# Varying a Nanobody Against a DUF4258 Domain-Containing Protein

The target is a DUF4258 domain-containing protein: MTELRYHMEPVMDLSDSVYYRNYRLTRHSIERYIERIGSDLGNMIADLDSSWLFDARNKRAARKVSASVYKSEQSGGWALTNGNAVFIVMPENKRHVIVTTLLMEGFK

The starting design is a nanobody: QVQLQESGGGSVQAGGSLKLSCAASGRLSSDYRIGWFRQAPGQDREFVATIFSDGRAVYADSVKGRFTISRDNAKNTGYLQMNSLKPEDTAVYYCAAREPPPNGNSPPEEYWGQGTQVTVSS

Backbone model:
Amino acid sequence: MTELRYHMEPVMDLSDSVYYRNYRLTRHSIERYIERIGSDLGNMIADLDSSWLFDARNKRAARKVSASVYKSEQSGGWALTNGNAVFIVMPENKRHVIVTTLLMEGFK
Amino acid sequence: QVQLQESGGGSVQAGGSLKLSCAASGRLSSDYRIGWFRQAPGQDREFVATIFSDGRAVYADSVKGRFTISRDNAKNTGYLQMNSLKPEDTAVYYCAAREPPPNGNSPPEEYWGQGTQVTVSS
């Protein structure tokens, strides 16, 4: 089994994870994207394509978002953002797993 | 040790055009991507456009139809053609390059330029 195969288009597996490029989007992360961002999987893919590493200097981030990113970093993860969606990322078997999705400014 | 150098910024009247360049020095993997971001005074840095090594491009909604990103892989150089410029496009524009991690256990490496000023007058 080749663990590093890229998928130029999204591919769903039996666990409802979606594989796209170097990512695995968990069912949980997709559900949170739909709930919190209010959009769909196609737009999640587009938001990932426009994302870059979360910048700790971002003053728009809600405290809970910054805390979640910090917790991810303490566990060997990181975060990606396009300025609106924040994707919490963990490495797993040489893939970058999107474990959950947050809204940058949060629900207040 | 990758360094990025932006060029092509300047002042232009509304409706005008500018073309930015981003030249990378150093070694990048074959599947790196090039991105452009901008930051206006008092604002957070904003995504503008990304182009992948295969030529697929992604744009922010605010620039779609007016800006075109391109790249020359042989020269390790990216370009941003900015047409129909508006005063709200005034910002420092930053080039970035991002590599996939070699083994997937670390965040991708990102490299940033120092920025080039774009000013659009009414």
């Amino acid at each position: 089994m080749t663990e590093l195969r890229y998928h130029m288009e999204p591919v769903m597996d039996l666990s409802d994870s979606v594989y796209y490029r170097n990512y695995r989007l968990t069912r949980h992360s997709i559900e949170r994207y739909i709930e919190r961002i209010g959009s769909d999987l196609g737009n999640m893919i587009a938001d990932l394509d426009s994302s870059w590493l979360f910048d700790a200097r971002n003053k728009r981030a809600a405290r809970k978002v910054s805390a979640s990113v910090y917790k991810s970093e303490q566990s060997g993860g990181w975060a990606l953002t396009n300025g609106n969606a924040v994707f919490i990322v963990m490495p797993e078997n040489k893939r970058h797993v999107i474990v959950t999705t947050l809204l940058m400014e949060g629900f207040k | 040790q990758v360094q990025l150098q932006e060029s092509g910024g300047g002042s232009v009247q509304a409706g005008g055009s500018l073309k930015l360049s981003c030249a990378a020095s150093g070694r990048l993997s074959s599947d790196y991507r090039i991105g452009w971001f901008r930051q206006a005074p008092g604002q957070d840095r904003e995504f503008v456009a990304t182009i992948f090594s295969d030529g697929r491009a992604v744009y922010a909604d605010s620039v779609k139809g007016r800006f075109t990103i391109s790249r020359d892989n042989a020269k390790n150089t990216g370009y941003l053609q900015m047409n129909s410029l508006k005063p709200e496009d005034t910002a420092v524009y930053y080039c970035a390059a991002r590599e996939p991690p070699p083994n997937g256990n670390s965040p991708p490496e990102e490299y940033w330029g120092q920025g080039t000023q774009v000013t659009v007058s009414s």

Every structure and binding outcome here comes from prediction, not experiment. Numbering is sequential along each chain, with no antibody scheme. Mutated residues always belong to the nanobody, and their partners to the target.

The nanobody's Arg33, Phe37, Ala96, Arg98 and Glu110 gather around the target's Trp52. CDR2 faces target Tyr20, Arg21 and Asp49, while CDR3 lies across target Trp78 and His96. Framework Asp44 forms a salt bridge with target Arg60. Each candidate is built from, and compared with, the working design, the best so far.

## Pro107Met and Glu110Tyr

In CDR3, Pro107 rests on target Trp78. Glu110 lies against Trp52 and Leu53 and hydrogen-bonds to the Leu53 backbone. The candidate scores above the start and becomes the working design.

Both new side chains keep the packing, though Tyr110 lacks the hydrogen bond. Nanobody Asp54 gains a salt bridge with target Arg21 and contact with Met8, while Asp31, Arg33 and Arg98 lose hydrogen bonds. Flexible, nonpolar methionine may suit the tryptophan ring, but neither mutation is isolated.

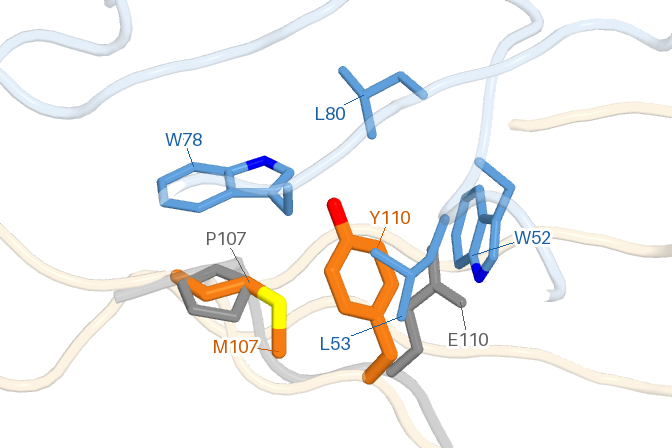
Pro107Met and Glu110Tyr near target Trp52, Leu53 and Trp78, with old side chains gray, new ones orange and target residues blue. In every panel, a dashed line is a polar contact in that particular model; the description keeps to bonds found in a majority of the models.

## Arg33Val and Ala97Trp

Arg33 in CDR1 hydrogen-bonds to the target's Ser51 backbone and leans on Trp52, which Ala97 only grazes. The pair is predicted to weaken binding greatly. Both new residues merely brush Trp52. Valine cannot replace arginine's reach or hydrogen bonding, and tryptophan's bulk apparently buys nothing.

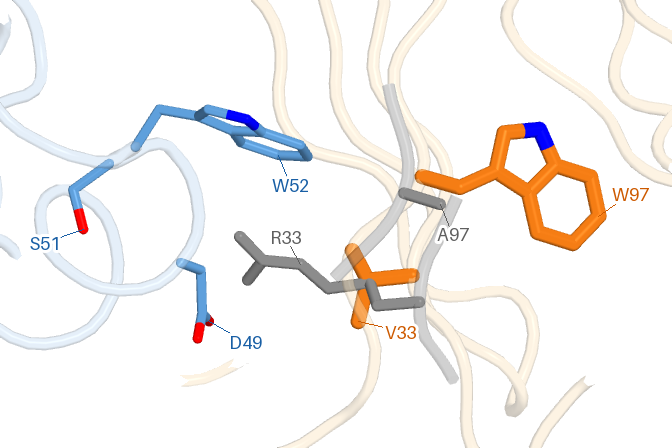
Arg33Val and Ala97Trp with target Asp49, Ser51 and Trp52.

## Phe52Asn, Arg56Leu and Asn105Leu

Phe52 covers target Arg21 and Asp49. Arg56 bonds to Tyr20 and pairs with Asp49, close to the like-charged Arg21. Asn105 hydrogen-bonds to the Lys94 backbone. This candidate scores far below the working design and has no reliable pose. The leucines can make none of those side-chain bonds, which may contribute.

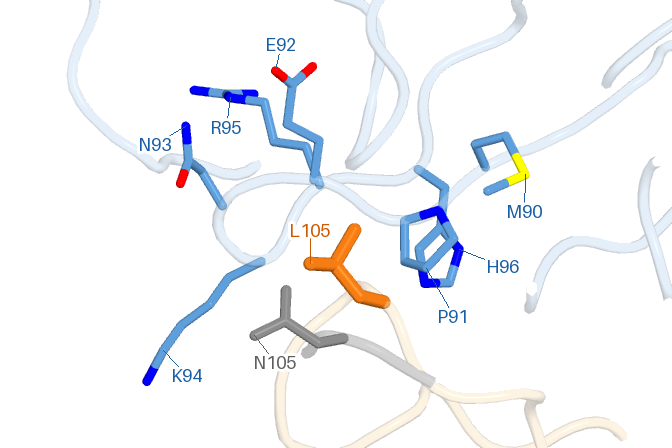
Asn105Leu, overlaid on the earlier pose, near target Pro91, Lys94 and His96.

## Arg56Met and Gly104Glu

Arg56 engages target Tyr20 and Asp49, while Gly104 skims Pro91 and the Lys94–His96 stretch. The calculation disfavors the pair. Glu104 gains a salt bridge with Lys94, but Met56 hardly reaches its neighbors. The lost polar bonds may outweigh the new one.

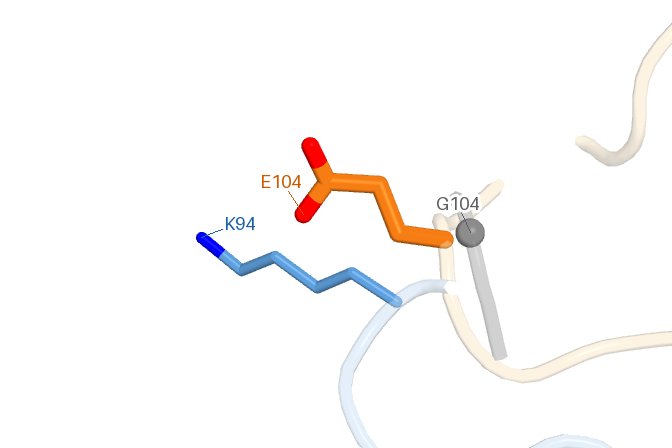
Gly104Glu beside target Lys94.

## Gly104Arg and Tyr110Val

Gly104 sits lightly by target Lys94 and Arg95, and Tyr110 covers Trp52 and Leu53. Predicted binding weakens sharply, and the placement becomes uncertain. Arginine brings positive charge toward a basic loop, while valine offers less surface. Either could be responsible.

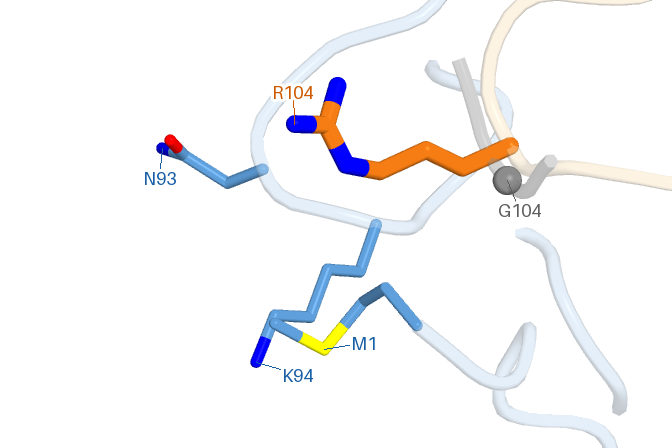
Gly104Arg with target Met1, Asn93 and Lys94.

## Pro108Leu and Tyr110Phe

Pro108 contacts target Trp78 and His96, and Tyr110 meets Trp52 and Leu53. The calculation strongly disfavors this candidate and settles on no pose. Phenylalanine removes only a hydroxyl, so losing proline's restraint on the loop is a plausible, unproven cause.

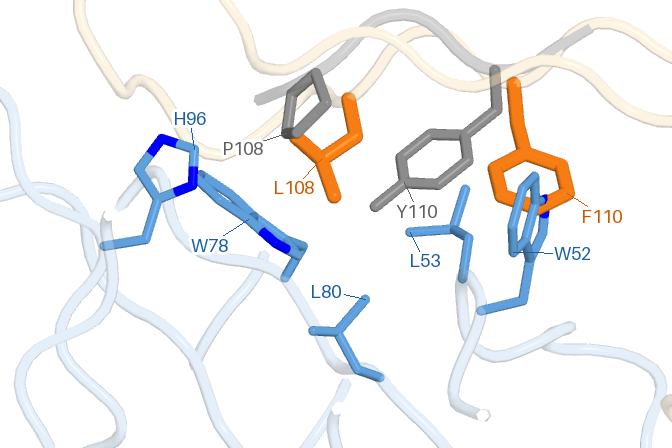
Pro108Leu and Tyr110Phe, overlaid on the earlier pose, near target Trp52, Leu53, Trp78 and His96.

## Phe52Gly and Arg56Lys

Both original CDR2 residues contact target Asp49, Phe52 with its ring and Arg56 with its charge. The candidate scores far below the working design, with no dependable placement. Lysine preserves the charge, making the missing ring the likelier problem.

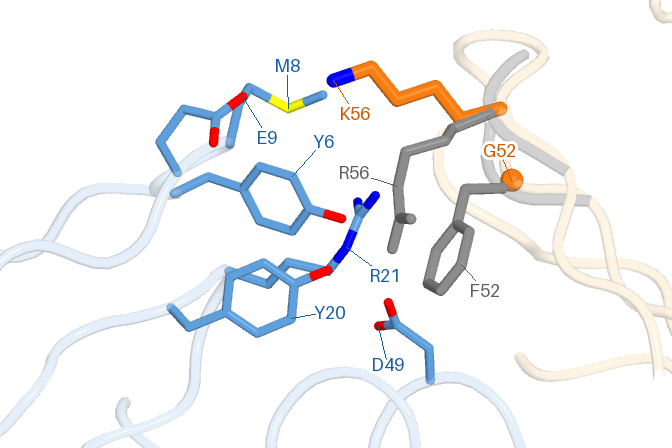
Phe52Gly and Arg56Lys, overlaid on the earlier pose, near target Tyr20, Arg21 and Asp49.

## Arg33Ser and Thr50Asn

Arg33 reaches the target's Ser51 backbone, and Thr50 in CDR2 grazes Asp49 and Trp52. Binding is predicted to weaken greatly, and the pose is unresolved. Serine, like valine earlier, may be too short to stand in for arginine.

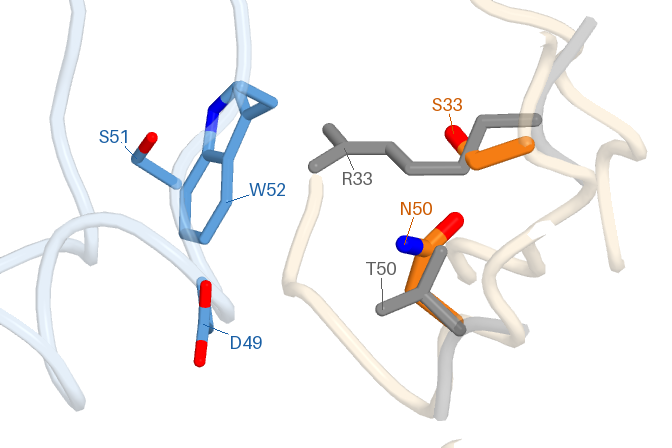
Arg33Ser and Thr50Asn with target Asp49, Ser51 and Trp52.

## Ala96Trp and Tyr110Leu

Ala96 and Tyr110 both lie against target Trp52. Their replacement is heavily disfavored and yields no trustworthy complex. Tryptophan may crowd a space that alanine already fills, while leucine gives up tyrosine's ring and hydroxyl.

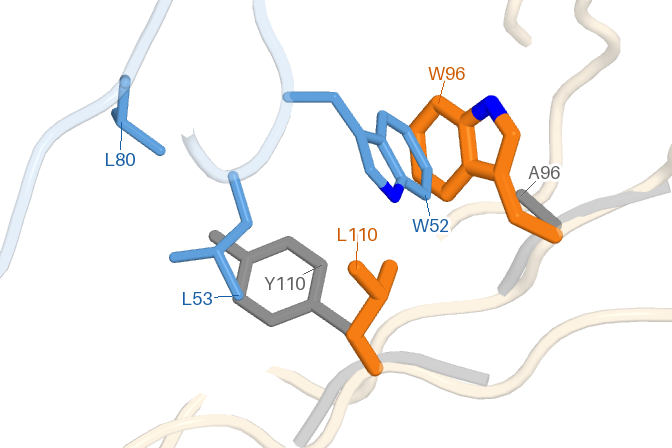
Ala96Trp and Tyr110Leu, overlaid on the earlier pose, near target Trp52, Leu53 and Leu80.

## Phe52Val and Arg98Tyr

Phe52 rests on target Arg21 and Asp49, and Arg98 on Trp52. The candidate falls far below the working design and cannot be placed reliably. Position 52 has again lost its ring, although the change at 98 could matter as much.

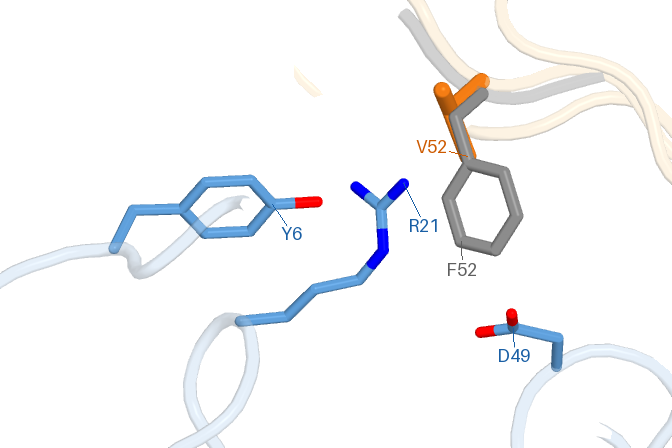
Phe52Val, overlaid on the earlier pose, near target Tyr6, Arg21 and Asp49.

## Phe52Tyr, Gly104Arg and Tyr110Val

The original residues touch three target patches: Arg21 and Asp49, the Lys94 loop, and Trp52 and Leu53. Predicted binding is much weaker, with no clear pose. Gly104Arg and Tyr110Val already had this effect together, so little is learned about Tyr52.

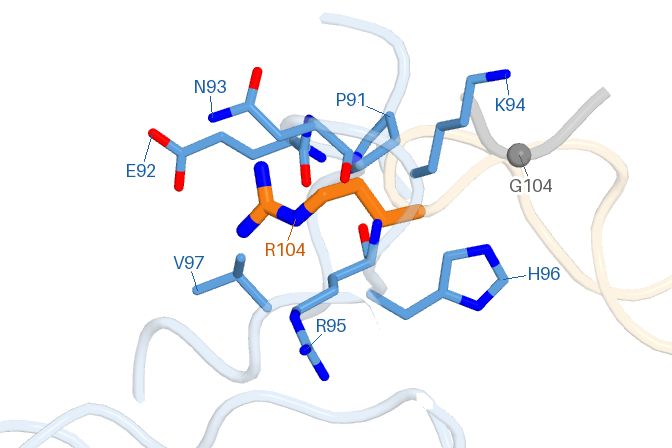
Gly104Arg, overlaid on the earlier pose, near target Lys94, Arg95 and His96.

## Gly35Phe and Pro101Leu

Gly35 in CDR1 is just within reach of target Trp52, and Pro101 leans on His96. The calculation strongly disfavors the pair, leaving the pose uncertain. Phenylalanine may lack room, or leucine may loosen CDR3.

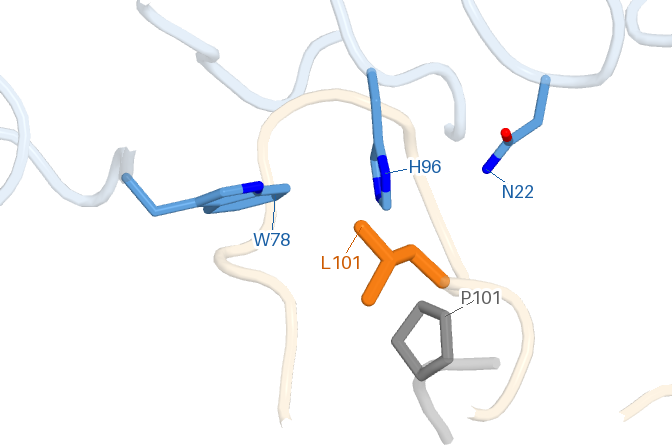
Pro101Leu, overlaid on the earlier pose, near target Asn22, Trp78 and His96.

## Ser106Tyr and Pro108Ile

The Ser106 backbone hydrogen-bonds to target His96, and Pro108 touches His96 and Trp78. This candidate scores far below the working design, without a credible placement. Added bulk and a lost proline may distort the loop that presents this backbone.

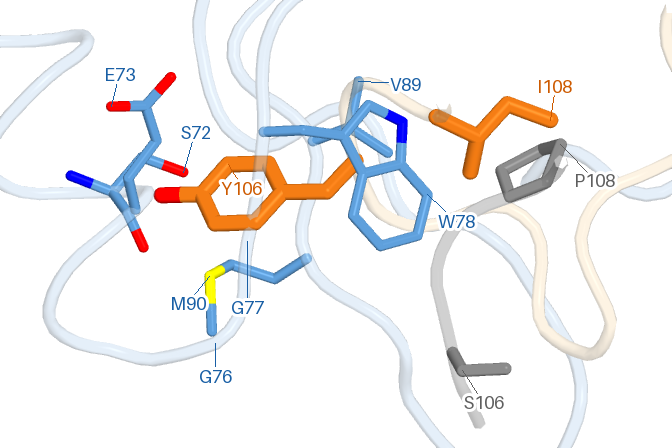
Ser106Tyr and Pro108Ile, overlaid on the earlier pose, near target Glu73, Trp78 and Val89.

## Val58His and Met107Glu

Val58 sits against target Asp49, and Met107 against Trp78. The mutations are predicted to weaken binding severely, and no firm pose emerges. A carboxylate probably suits the tryptophan face poorly, and histidine may crowd Asp49.

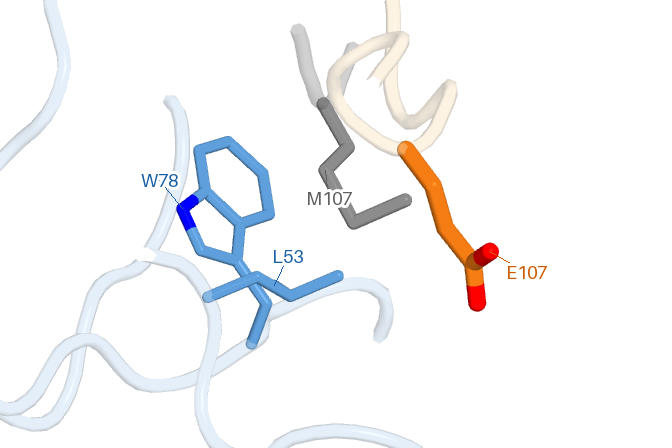
Met107Glu, overlaid on the earlier pose, near target Leu53 and Trp78.

## Asp54Ser and Gly104Arg

Asp54 in CDR2 touches target Met8 and pairs with Arg21, while Gly104 skims the Lys94 loop. The candidate is strongly disfavored, and its pose is doubtful. Serine cannot keep the salt bridge, and arginine may again be repelled by the basic loop.

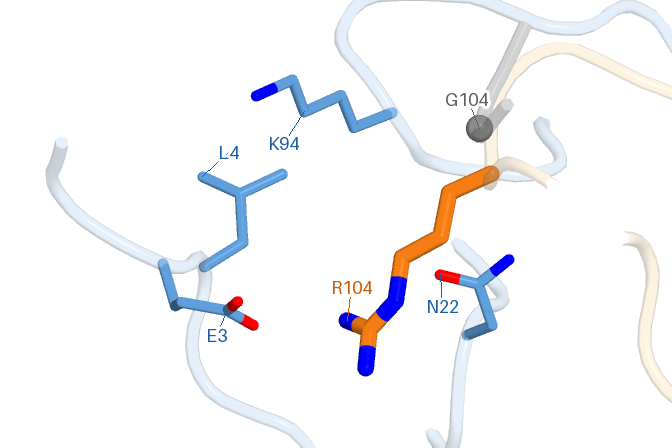
Asp54Ser is part of this candidate, with Gly104Arg drawn beside target Glu3, Leu4, Asn22 and Lys94.

## Arg56Lys and Gly104Pro

Arg56 bonds to target Tyr20 and Asp49, and Gly104 makes only glancing contact around Lys94. The pair is predicted to strengthen binding and is carried into the working design.

Lys56 keeps both bonds, Pro104 packs against Lys94, and nanobody Arg33 regains its hydrogen bond to the target's Asp49 backbone. Proline may stiffen the loop while adding uncharged surface. Lysine's acceptance here also casts suspicion on Phe52Gly, its earlier companion.

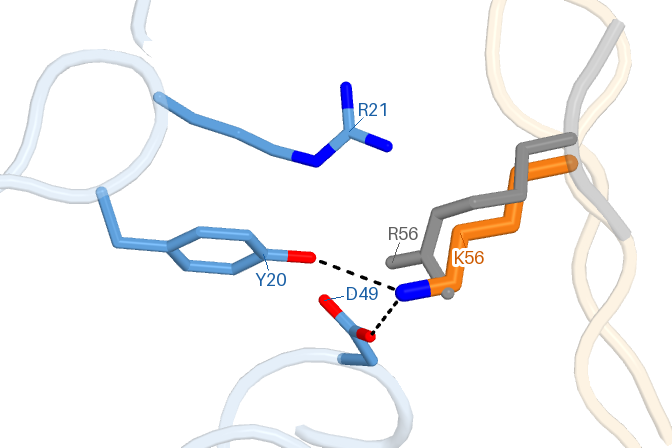
Arg56Lys with target Tyr20, Arg21 and Asp49.

## Asp54Thr and Asn105Thr

Asp54 pairs with target Arg21, and Asn105 hydrogen-bonds to the Lys94 backbone. The candidate scores far below the new working design. Thr54 only brushes Met8, Thr105 only brushes Pro91 and Lys94, and Arg33 lets go of the Asp49 backbone. Threonine apparently supplies neither aspartate's charge nor asparagine's reach.

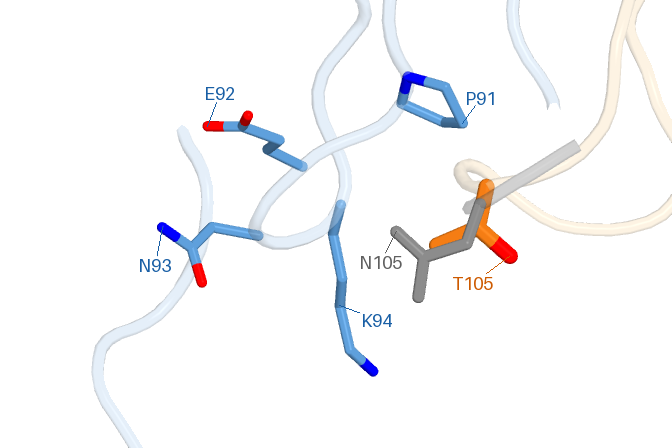
Asn105Thr near target Pro91, Asn93 and Lys94.

## Phe52Tyr, Pro100Ser and Tyr110Glu

Phe52 covers target Arg21 and Asp49, Pro100 has no lasting contact, and Tyr110 lies on Trp52 and Leu53. The calculation favors this candidate, which becomes the working design.

Tyr52 keeps the packing and hydrogen-bonds to Asp49, Ser100 bonds to Tyr6, and the restored Glu110 recovers the Leu53 backbone bond. Nanobody Arg33 and Thr50 gain bonds to the target backbone at Leu48 and Asp49, respectively. Meanwhile, Lys56 loses its Asp49 salt bridge, and Arg33 and Ala96 stop packing on Trp52. The added hydrogen bonds probably outweigh these losses, though no mutation can be credited alone.

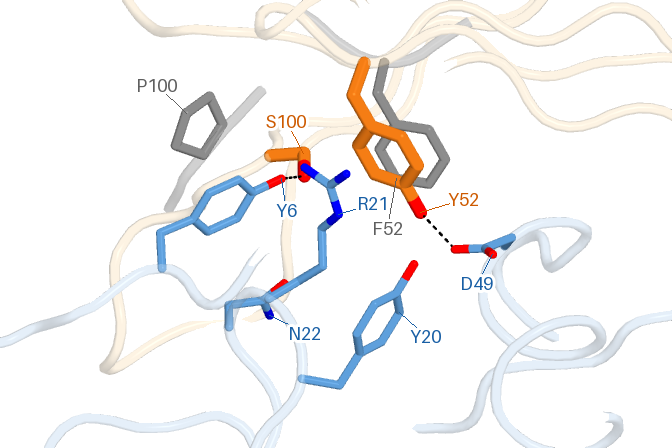
Phe52Tyr and Pro100Ser with target Tyr6, Arg21 and Asp49.

## Arg98Ser, Pro101Tyr and Glu110Pro

Arg98 now hydrogen-bonds to target Ser51, Pro101 rests on Tyr6, and Glu110 holds the Leu53 backbone. Predicted binding weakens greatly. Ser98 touches Trp52 and Tyr101 still meets Tyr6, but Pro110 scarcely reaches its partners. Lys56 regains Asp49, while Arg33 and Thr50 lose their newest bonds. Thinning the hydrogen-bond network around target Leu48–Leu53 is the likely cost.

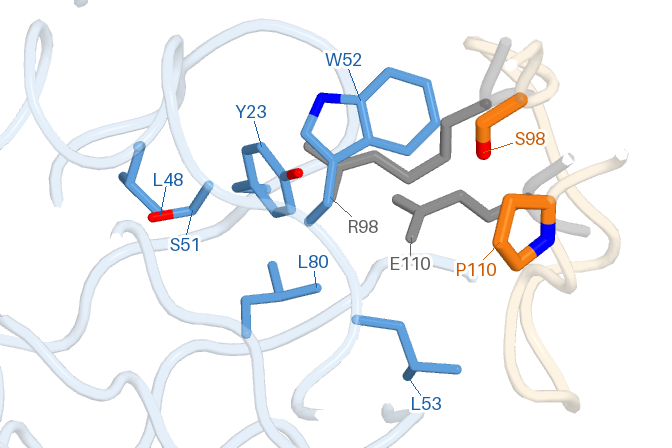
Arg98Ser and Glu110Pro near target Ser51, Trp52 and Leu53.

## The Final Design

The best design carries Phe52Tyr, Arg56Lys, Pro100Ser, Gly104Pro and Pro107Met. It scores far above the start, and its interface is predicted with confidence.

Final sequence: QVQLQESGGGSVQAGGSLKLSCAASGRLSSDYRIGWFRQAPGQDREFVATIYSDGKAVYADSVKGRFTISRDNAKNTGYLQMNSLKPEDTAVYYCAARESPPNPNSMPEEYWGQGTQVTVSS

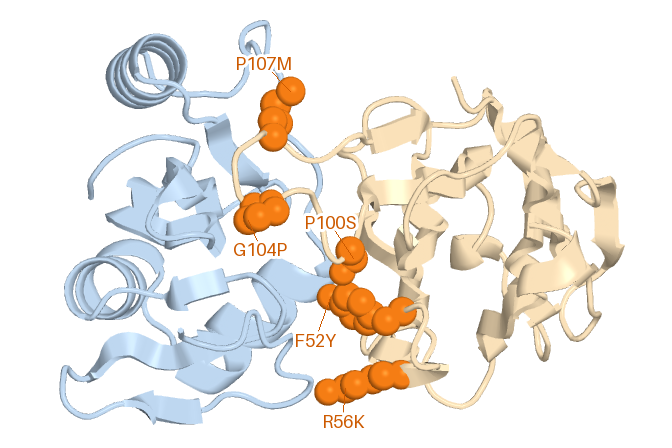
The final complex, with the target pale blue, the nanobody pale orange and side chains that differ from the start as orange spheres.

## What the Target Wants

Because mutations came in groups, these preferences are inferences. The predictions favor hydrogen bonds along target Leu48–Leu53, supplied by nanobody Arg33, Thr50, Arg98 and Glu110. Framework Phe37, Arg45 and Trp112 enclose target Trp52.

In CDR2, they favor an aromatic ring at 52, with tyrosine able to bond target Asp49. They also favor an acid at 54 facing target Arg21, and a basic residue at 56, where lysine ends up paired with target Glu9.

In CDR3, they favor serine at 100 beside target Tyr6, proline at 104 against Lys94, and nonpolar residues at 107 and 108 over Leu53 and Trp78, with the loop backbone bonded to His96.

The calculations argue against shortening Arg33, removing the ring at 52, placing charge at 104 or 107, and adding bulk at 35 or 96. Replacing Pro101 or Pro108, or putting a purely nonpolar residue at 110, also appears only in disfavored candidates.